Side-chain edits to a nanobody against a nucleoid-associated protein

A lysine on a strand of the target, a nucleoid-associated protein from Alphaproteobacteria, stood out in an otherwise largely acidic site. Beside it lay a hydrophobic patch of valine and isoleucine, flanked by an acidic loop and a helix. All structures and binding effects described here were computed and would need confirmation by experiment.

Target sequence: MSNFFNVLKQAQDLKGKVSELKYKLENTNFVGKDDEGQVEVIVSGKGILLDLNISPECLGDSSLLKKKIREAYNNAKVEADGFSKEEINKVTGGIPLPFDLKSFF

Starting nanobody, numbered sequentially along the chain: EVKLVESGGGLVQPGGSLRLSCAASGSISDFLAIGWYRQTPGKQRDLVADIFSSGRLKYGDSVKGRFTISRDNTKNTVYLQMNSLKPEDTAVYYCYGKLNGYPSYWGQGTQVTVSS

Computed backbone of the complex, before any changes:
Amino acid sequence: MSNFFNVLKQAQDLKGKVSELKYKLENTNFVGKDDEGQVEVIVSGKGILLDLNISPECLGDSSLLKKKIREAYNNAKVEADGFSKEEINKVTGGIPLPFDLKSFF
Amino acid sequence: EVKLVESGGGLVQPGGSLRLSCAASGSISDFLAIGWYRQTPGKQRDLVADIFSSGRLKYGDSVKGRFTISRDNTKNTVYLQMNSLKPEDTAVYYCYGKLNGYPSYWGQGTQVTVSS
Repeated sequence: MSNFFNVLKQAQDLKGKVSELKYKLENTNFVGKDDEGQVEVIVSGKGILLDLNISPECLGDSSLLKKKIREAYNNAKVEADGFSKEEINKVTGGIPLPFDLKSFF
Repeated sequence: EVKLVESGGGLVQPGGSLRLSCAASGSISDFLAIGWYRQTPGKQRDLVADIFSSGRLKYGDSVKGRFTISRDNTKNTVYLQMNSLKPEDTAVYYCYGKLNGYPSYWGQGTQVTVSS
């Protein structure tokens, strides 16, 4: 059996797994909130902002609102990043790939 | 379409304990977050505790170390164990859930009163 054929098959199998990972990251969502729960942010597994919900109680103070939005987004990003790290580890087994996987995300 | 119903509130002495339950009419496994808020008269609702879809827990600063949130997915129920209760914990406690694409779900609330 040719080593070339085995390497090609392994590359094709990995490409399929990366495609599934990309789809999963794009279609799994996470919520983050400020410490008081007055602002909610929804992001995808890739960290894309999908939705923002603001309680009326903080609408009268733009400085406070900006702080709470930043807190909520950062907290949503923590959830999304934790998920993406776990899913990437499932594909790679925790071992760095010989090519730039980052370009797929 | 999910209804949340709280129970377990009541009157308790300082230093006492209570356990709140929140029963959901449907599956809670798809919630992005589920947990508890509380409101005292004349004040804003404050976060008490959340469970995120990741399994991560978050507590309000005033309840850390005293309250424990948990859930039982087979019973579609979220629990709040409240220990070392203080008069400042007196509030209406609301169960809360966030399902993607819907407004937040809120229960009707259960009164907790901590008084001698």

At the start, target Lys33 formed a salt bridge with binder Asp50 in CDR2 and a hydrogen bond with framework Tyr37. Binder Leu32 and Phe52 lay against target Val31, while binder Ser54 and Arg56 engaged the helical Glu79 and Tyr96 hydrogen-bonded to target Glu40. Each candidate was built on, and compared with, the best design so far, termed the incumbent.

Candidate 1. Phe52Tyr/Lys98Arg was modeled, and it appeared to enhance binding greatly. In CDR3, Lys98 had only grazed target Glu40, Ile42 and Asn53, whereas Arg98 formed a salt bridge with Glu40, perhaps helped by its longer reach and broad guanidinium group. Tyr52 in CDR2 kept the phenylalanine's packing on target Val31 and Glu79. The pose shifted, adding framework contacts with target Gly37 and Gln38. Neither edit could be credited alone, and both were carried forward.

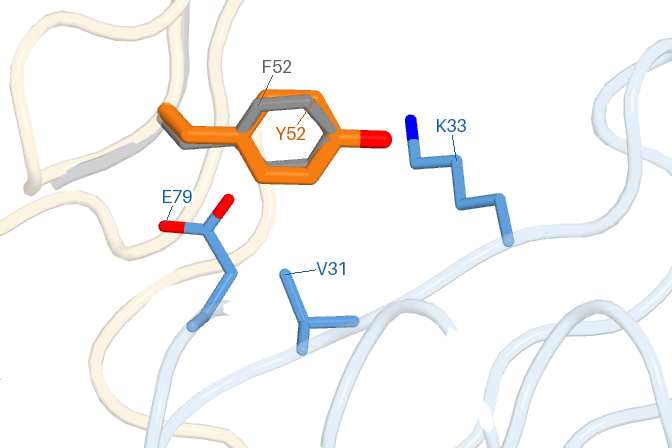
Phe52Tyr is shown with the old side chain in gray, the new one in orange and target Val31, Lys33 and Glu79 in blue. Here and below, any dashes link polar atoms that lie close in one sampled model; the text counts only contacts that most of the models share.

Candidate 2. Tyr52Phe/Arg98Phe/Gly101Thr was predicted to bind far more loosely than the incumbent. No reliable pose emerged. Binder Phe52 restored the starting ring, Phe98 removed the charge paired with target Glu40, and Thr101 added a branched side chain where glycine had skimmed target Ile42. The missing salt bridge was a plausible cause, and the edits were discarded.

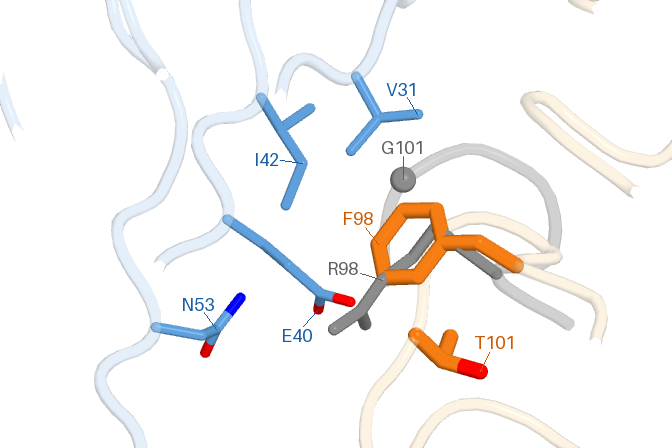
Arg98Phe and Gly101Thr are shown with target Val31, Glu40, Ile42 and Asn53.

Candidate 3. With Asp50Glu/Asn100Phe installed, the nanobody was predicted to be a much inferior binder. Asp50 had paired with target Lys33, and Asn100 in CDR3 had lightly touched target Asn29. Glutamate kept the charge but lengthened the side chain, while phenylalanine brought bulk to a polar neighbor. Either might have fitted badly, but the variant could not be placed with confidence, and the incumbent stood.

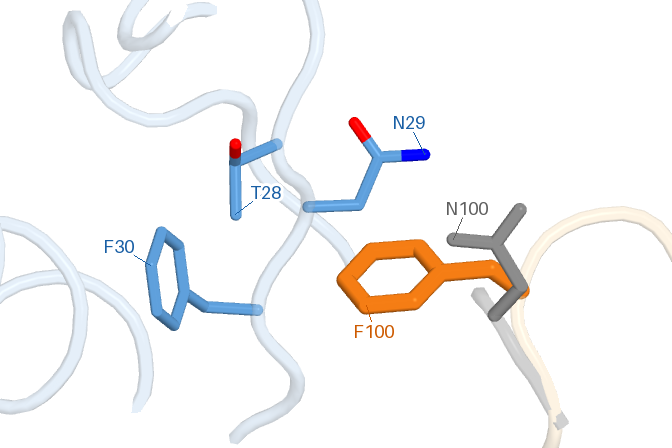
Asn100Phe is shown on the incumbent's pose, near target Thr28, Asn29 and Phe30.

Candidate 4. For Asp50Lys/Tyr102Lys, predicted affinity fell relative to the incumbent. The nanobody took a different pose, in which Lys50 paired with target Asp51 in place of the former bridge to Lys33. Lys102 in CDR3 made backbone hydrogen bonds with target Asn29, which the tyrosine had only brushed. Repulsion between binder Lys50 and target Lys33 may have driven the move. Neither edit was kept.

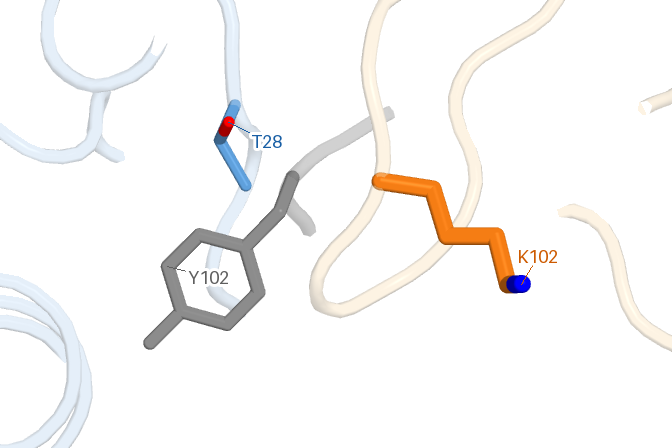
Tyr102Lys is shown near target Thr28, with the old binder laid onto the new pose.

Candidate 5. Given Asp50Trp/Arg56Lys/Arg98Val, the model expected sharply diminished binding. All the edited residues had formed salt bridges, with target Lys33, Glu79 and Glu40 respectively, and only Lys56 retained a charge. Losing charge partners for both Lys33 and Glu40 probably contributed, although no dependable complex was available to inspect. The candidate was set aside.

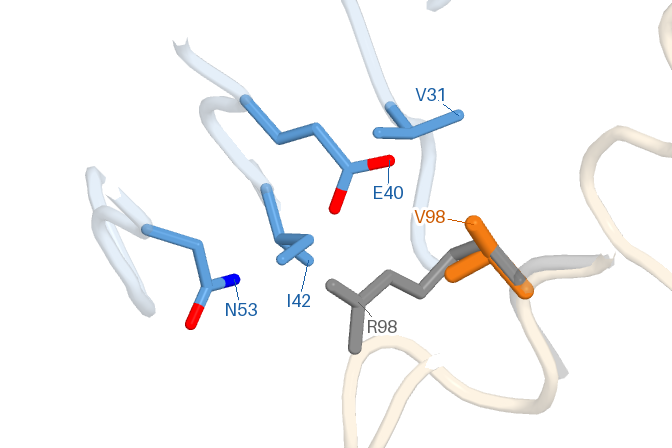
Arg98Val is shown on the incumbent's pose with target Val31, Glu40, Ile42 and Asn53.

Candidate 6. When Ala33Val/Arg56Asn/Arg98Lys was made, predicted binding was poorer. Val33 in CDR1 packed against target Val31 and Lys33, which alanine had scarcely reached, and binder Lys98 still bridged to target Glu40 while resting on Ile42. Asn56, however, offered target Glu79 a neutral hydrogen bond in place of a salt bridge, and framework contacts with target Glu36 and Gln38 disappeared. These losses may have outweighed the added packing, and the edits were dropped.

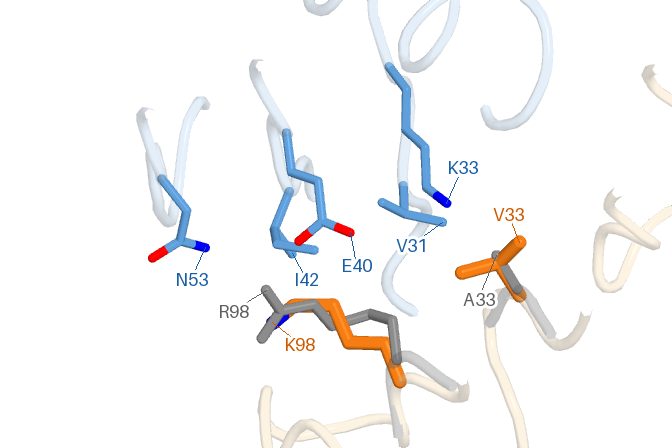
Arg98Lys and Ala33Val are shown with target Val31, Lys33, Glu40 and Ile42.

Candidate 7. Ala33Val/Arg98Phe/Tyr102Gln was modeled, and it appeared to impair binding severely. Binder Phe98 lay against target Val31, Glu40 and Ile42 but could not replace arginine's salt bridge. Val33 packed on target Val31, and Gln102 lost the tyrosine's faint contacts. Although binder Ser104 gained a hydrogen bond to target Glu40, the result suggested that this carboxylate was better served by a cation than by a covering ring. The incumbent was retained.

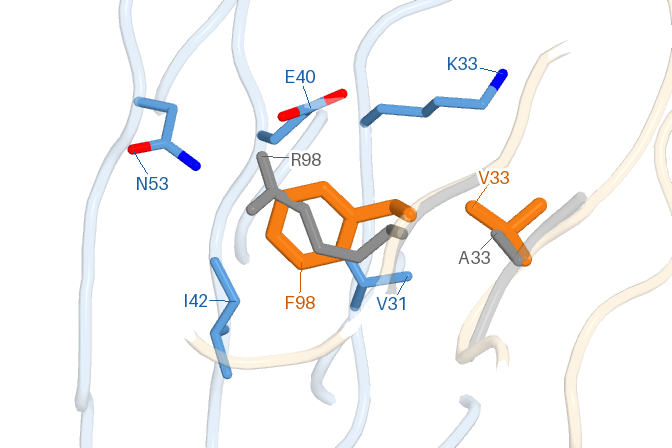
Arg98Phe and Ala33Val are shown with target Val31, Lys33, Glu40 and Ile42.

Candidate 8. Ser53Arg/Lys58Phe, both in CDR2, was predicted to bind more tightly than the incumbent. Ser53 had hardly reached target Phe30, whereas the long Arg53 packed on it and hydrogen-bonded to the backbone of target Asn29. Phe58 rested against target Asp35, giving up the lysine's salt bridge, so that charge pair seemed dispensable in this combination. Binder Leu47 and Tyr52 also gained packing on target Gly37 and Gly32, respectively. Both edits were adopted.

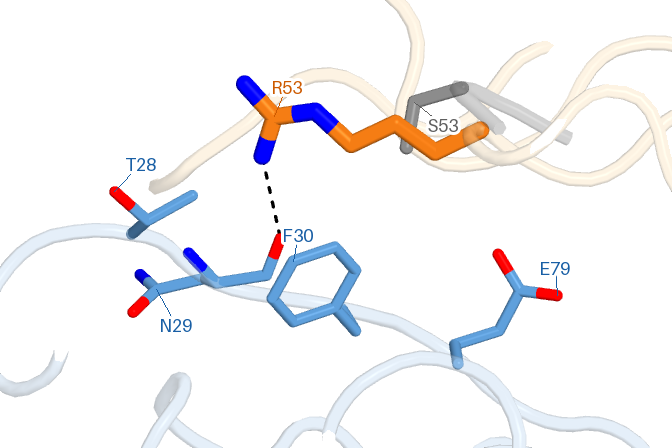
Ser53Arg is shown with target Thr28, Asn29, Phe30 and Glu79.

Candidate 9. With Arg53Asn/Asn100Tyr installed, the nanobody was expected to be a far weaker binder. It had no credible pose. Asn53 was probably too short to reproduce arginine's contacts with target Asn29 and Phe30. Tyr100 replaced a small amide that by then hydrogen-bonded to target Asn29, and, as with Phe100 in candidate 3, a ring may have been too large there. The edits were not retained.

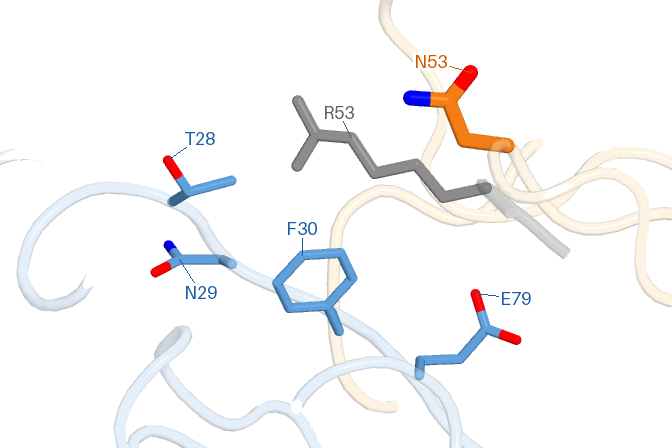
Arg53Asn is shown on the incumbent's pose with target Thr28, Asn29, Phe30 and Glu79.

Candidate 10. For Tyr52Ser/Arg98Leu, computed affinity dropped steeply. In the incumbent, Tyr52 covered target Val31, Gly32 and Glu79 and hydrogen-bonded to the Lys33 backbone, a span that serine was unlikely to match despite its hydroxyl. Leu98 might have preserved arginine's packing on target Val31, but not its bridge to Glu40. The model could not settle on an arrangement, and the incumbent remained.

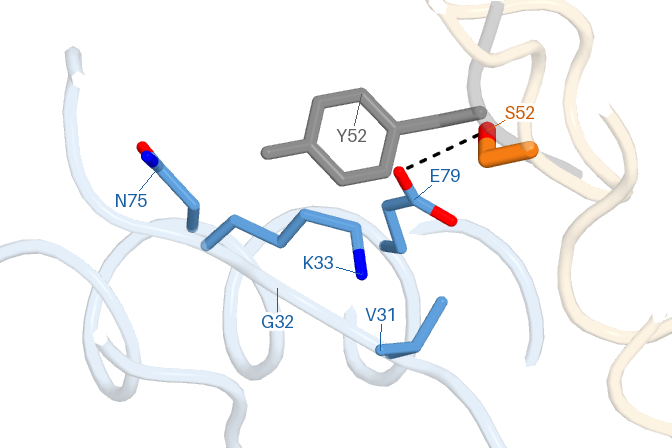
Tyr52Ser is shown with target Val31, Gly32, Lys33, Asn75 and Glu79.

Candidate 11. Given Leu32Ile/Ala33Trp, both in CDR1, the model expected greatly reduced binding. Leu32 had packed on target Asn29, Val31 and Ile42, and Ala33 had sat just within reach of target Val31 and Lys33. Tryptophan may have overfilled that space, and isoleucine's earlier branching may have altered the neighboring fit. Without a trustworthy pose, these remained conjectures. Neither edit was carried forward.

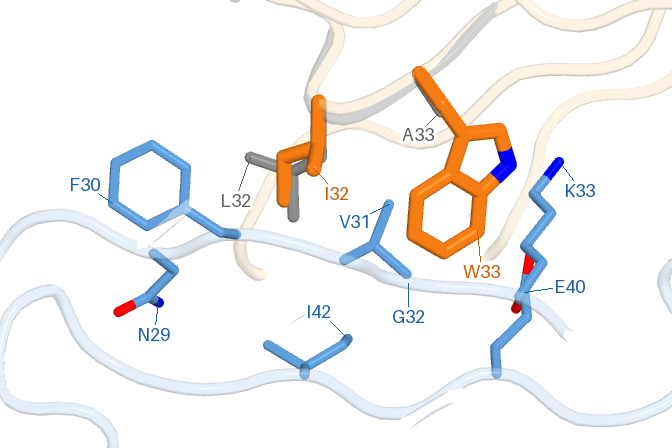
Leu32Ile and Ala33Trp are shown on the incumbent's pose with target Asn29, Val31, Lys33 and Ile42.

Candidate 12. When Ala33Ser/Gly101Ile/Tyr102Ser was made, predicted binding was better. Binder Ser33 added a hydrogen bond to target Lys33 with little extra bulk. In CDR3, where Gly101 had made no lasting contact, isoleucine packed on target Ile42, Leu50 and Asp51, plausibly burying nonpolar surface. Position 102 had no stable contact before or after. Binder Leu32 also reached target Phe30, while Asn100 lost its packing on target Asn29. The three edits entered the incumbent together.

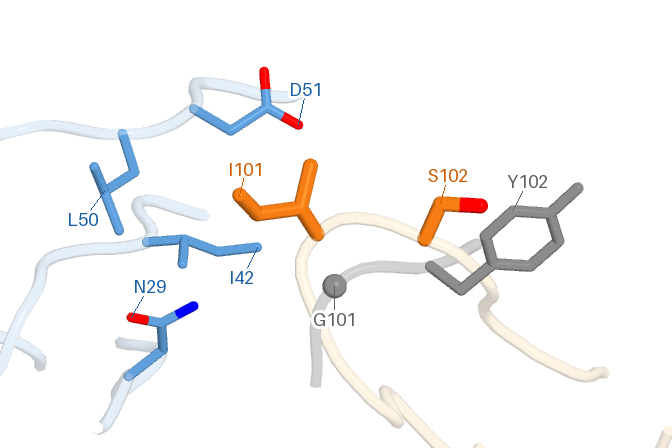
Gly101Ile and Tyr102Ser are shown with target Asn29, Ile42, Leu50 and Asp51.

Candidate 13. Ser54Asn/Tyr96Leu was modeled, and it appeared to weaken binding greatly. Ser54 in CDR2 had hydrogen-bonded to target Glu79 through both backbone and side chain, a close fit that asparagine may have disturbed. Leu96 in CDR3 lacked the ring and hydroxyl with which tyrosine had engaged target Glu40. The pose was too uncertain to show which mattered more, and both edits were discarded.

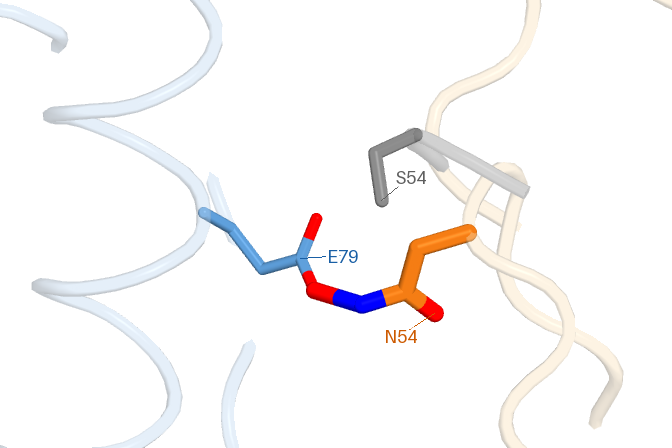
Ser54Asn is shown with target Glu79.

Candidate 14. Leu32Gly/Arg53Leu/Tyr96Met was predicted to bind much more loosely than the incumbent. Gly32 removed the side chain that had lain across target Asn29, Phe30 and Val31. Leu53 and Met96 lacked the hydrogen-bond donors that had served the target's Asn29 backbone and Glu40, respectively. The combined loss of packing and polar contacts could explain why no convincing complex emerged. The incumbent stood.

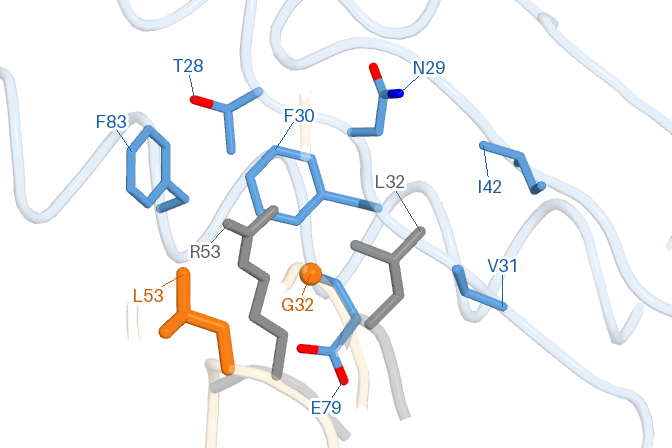
Arg53Leu and Leu32Gly are shown with target Asn29, Phe30, Val31 and Glu79.

Candidate 15. With Ser33Gly/Tyr96Pro/Ile101Val installed, the nanobody was predicted to be an inferior binder. Gly33 and Pro96 no longer engaged the target, forfeiting the hydrogen bonds to its Lys33 and Glu40. The pose shifted, and Val101 packed on target Asn29, Val31 and Ile42, away from Leu50 and Asp51. Binder Arg53 gained a salt bridge with target Glu86 and, with Leu32, packed on target Phe83, but this apparently did not compensate. The edits were dropped.

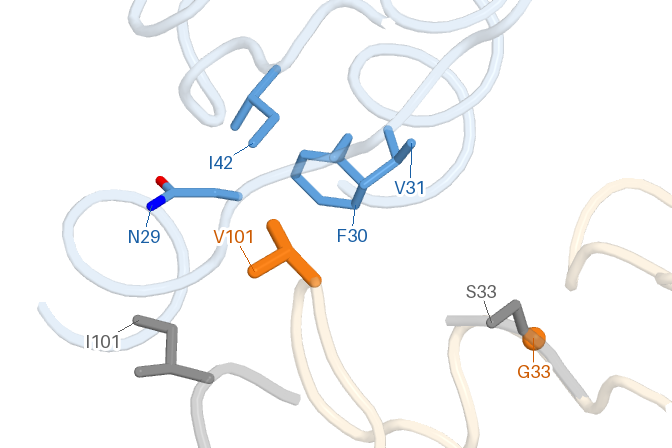
Ile101Val and Ser33Gly are shown with target Asn29, Phe30, Val31 and Ile42, with the old binder laid onto the new pose.

Candidate 16. For Ser33Gln/Arg56Tyr/Ile101Val, predicted affinity fell sharply. Arg56 had fastened the target helix, hydrogen-bonding to Asn75, packing on Val78 and bridging to Glu79, and tyrosine could not supply its charge. Gln33 may have been too long for serine's place beside target Lys33, while Val101 offered less surface to target Ile42 and Leu50. No reliable pose was obtained, and the edits were not kept.

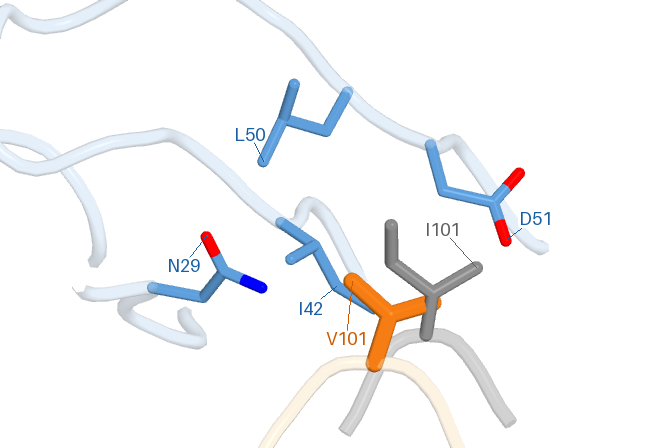
Ile101Val is shown with target Asn29, Ile42, Leu50 and Asp51.

The best design overall was candidate 12, which differed from the start by Ala33Ser/Phe52Tyr/Ser53Arg/Lys58Phe/Lys98Arg/Gly101Ile/Tyr102Ser. It was predicted to bind far better than the starting nanobody, and its interface was modeled with confidence.

Final sequence: EVKLVESGGGLVQPGGSLRLSCAASGSISDFLSIGWYRQTPGKQRDLVADIYRSGRLFYGDSVKGRFTISRDNTKNTVYLQMNSLKPEDTAVYYCYGRLNISPSYWGQGTQVTVSS

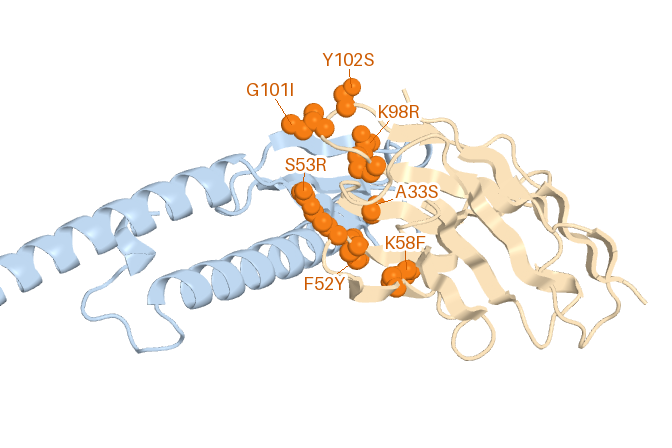
The whole final complex is shown with the target in pale blue, the binder in pale orange and the side chains that differ from the start as orange spheres.

Because edits always came in groups, preferences at single positions were inferences. The predictions favored a binder that surrounded target Lys33 with a short acid at position 50, a small hydroxyl at 33 and tyrosines at 37 and 52. They favored arginine at 98 and tyrosine at 96 for target Glu40, and arginine at 56 and serine at 54 for the helix around target Glu79. Along the target's Asn29 to Val31 strand, the preferred binder residues were Leu32, the long Arg53 and the small polar Asn100. Binder Ile101 suited the nonpolar surface of target Ile42 and Leu50, and Gln44, Leu47 and Phe58 lay along the target's acidic loop.

The predictions disfavored uncharged residues at binder positions 56 and 98, any tested replacement of Asp50 or Tyr96, rings at 100, and large side chains at 33. Added hydrophobic packing did not appear to make up for lost polar partners of target Lys33, Glu40 or Glu79.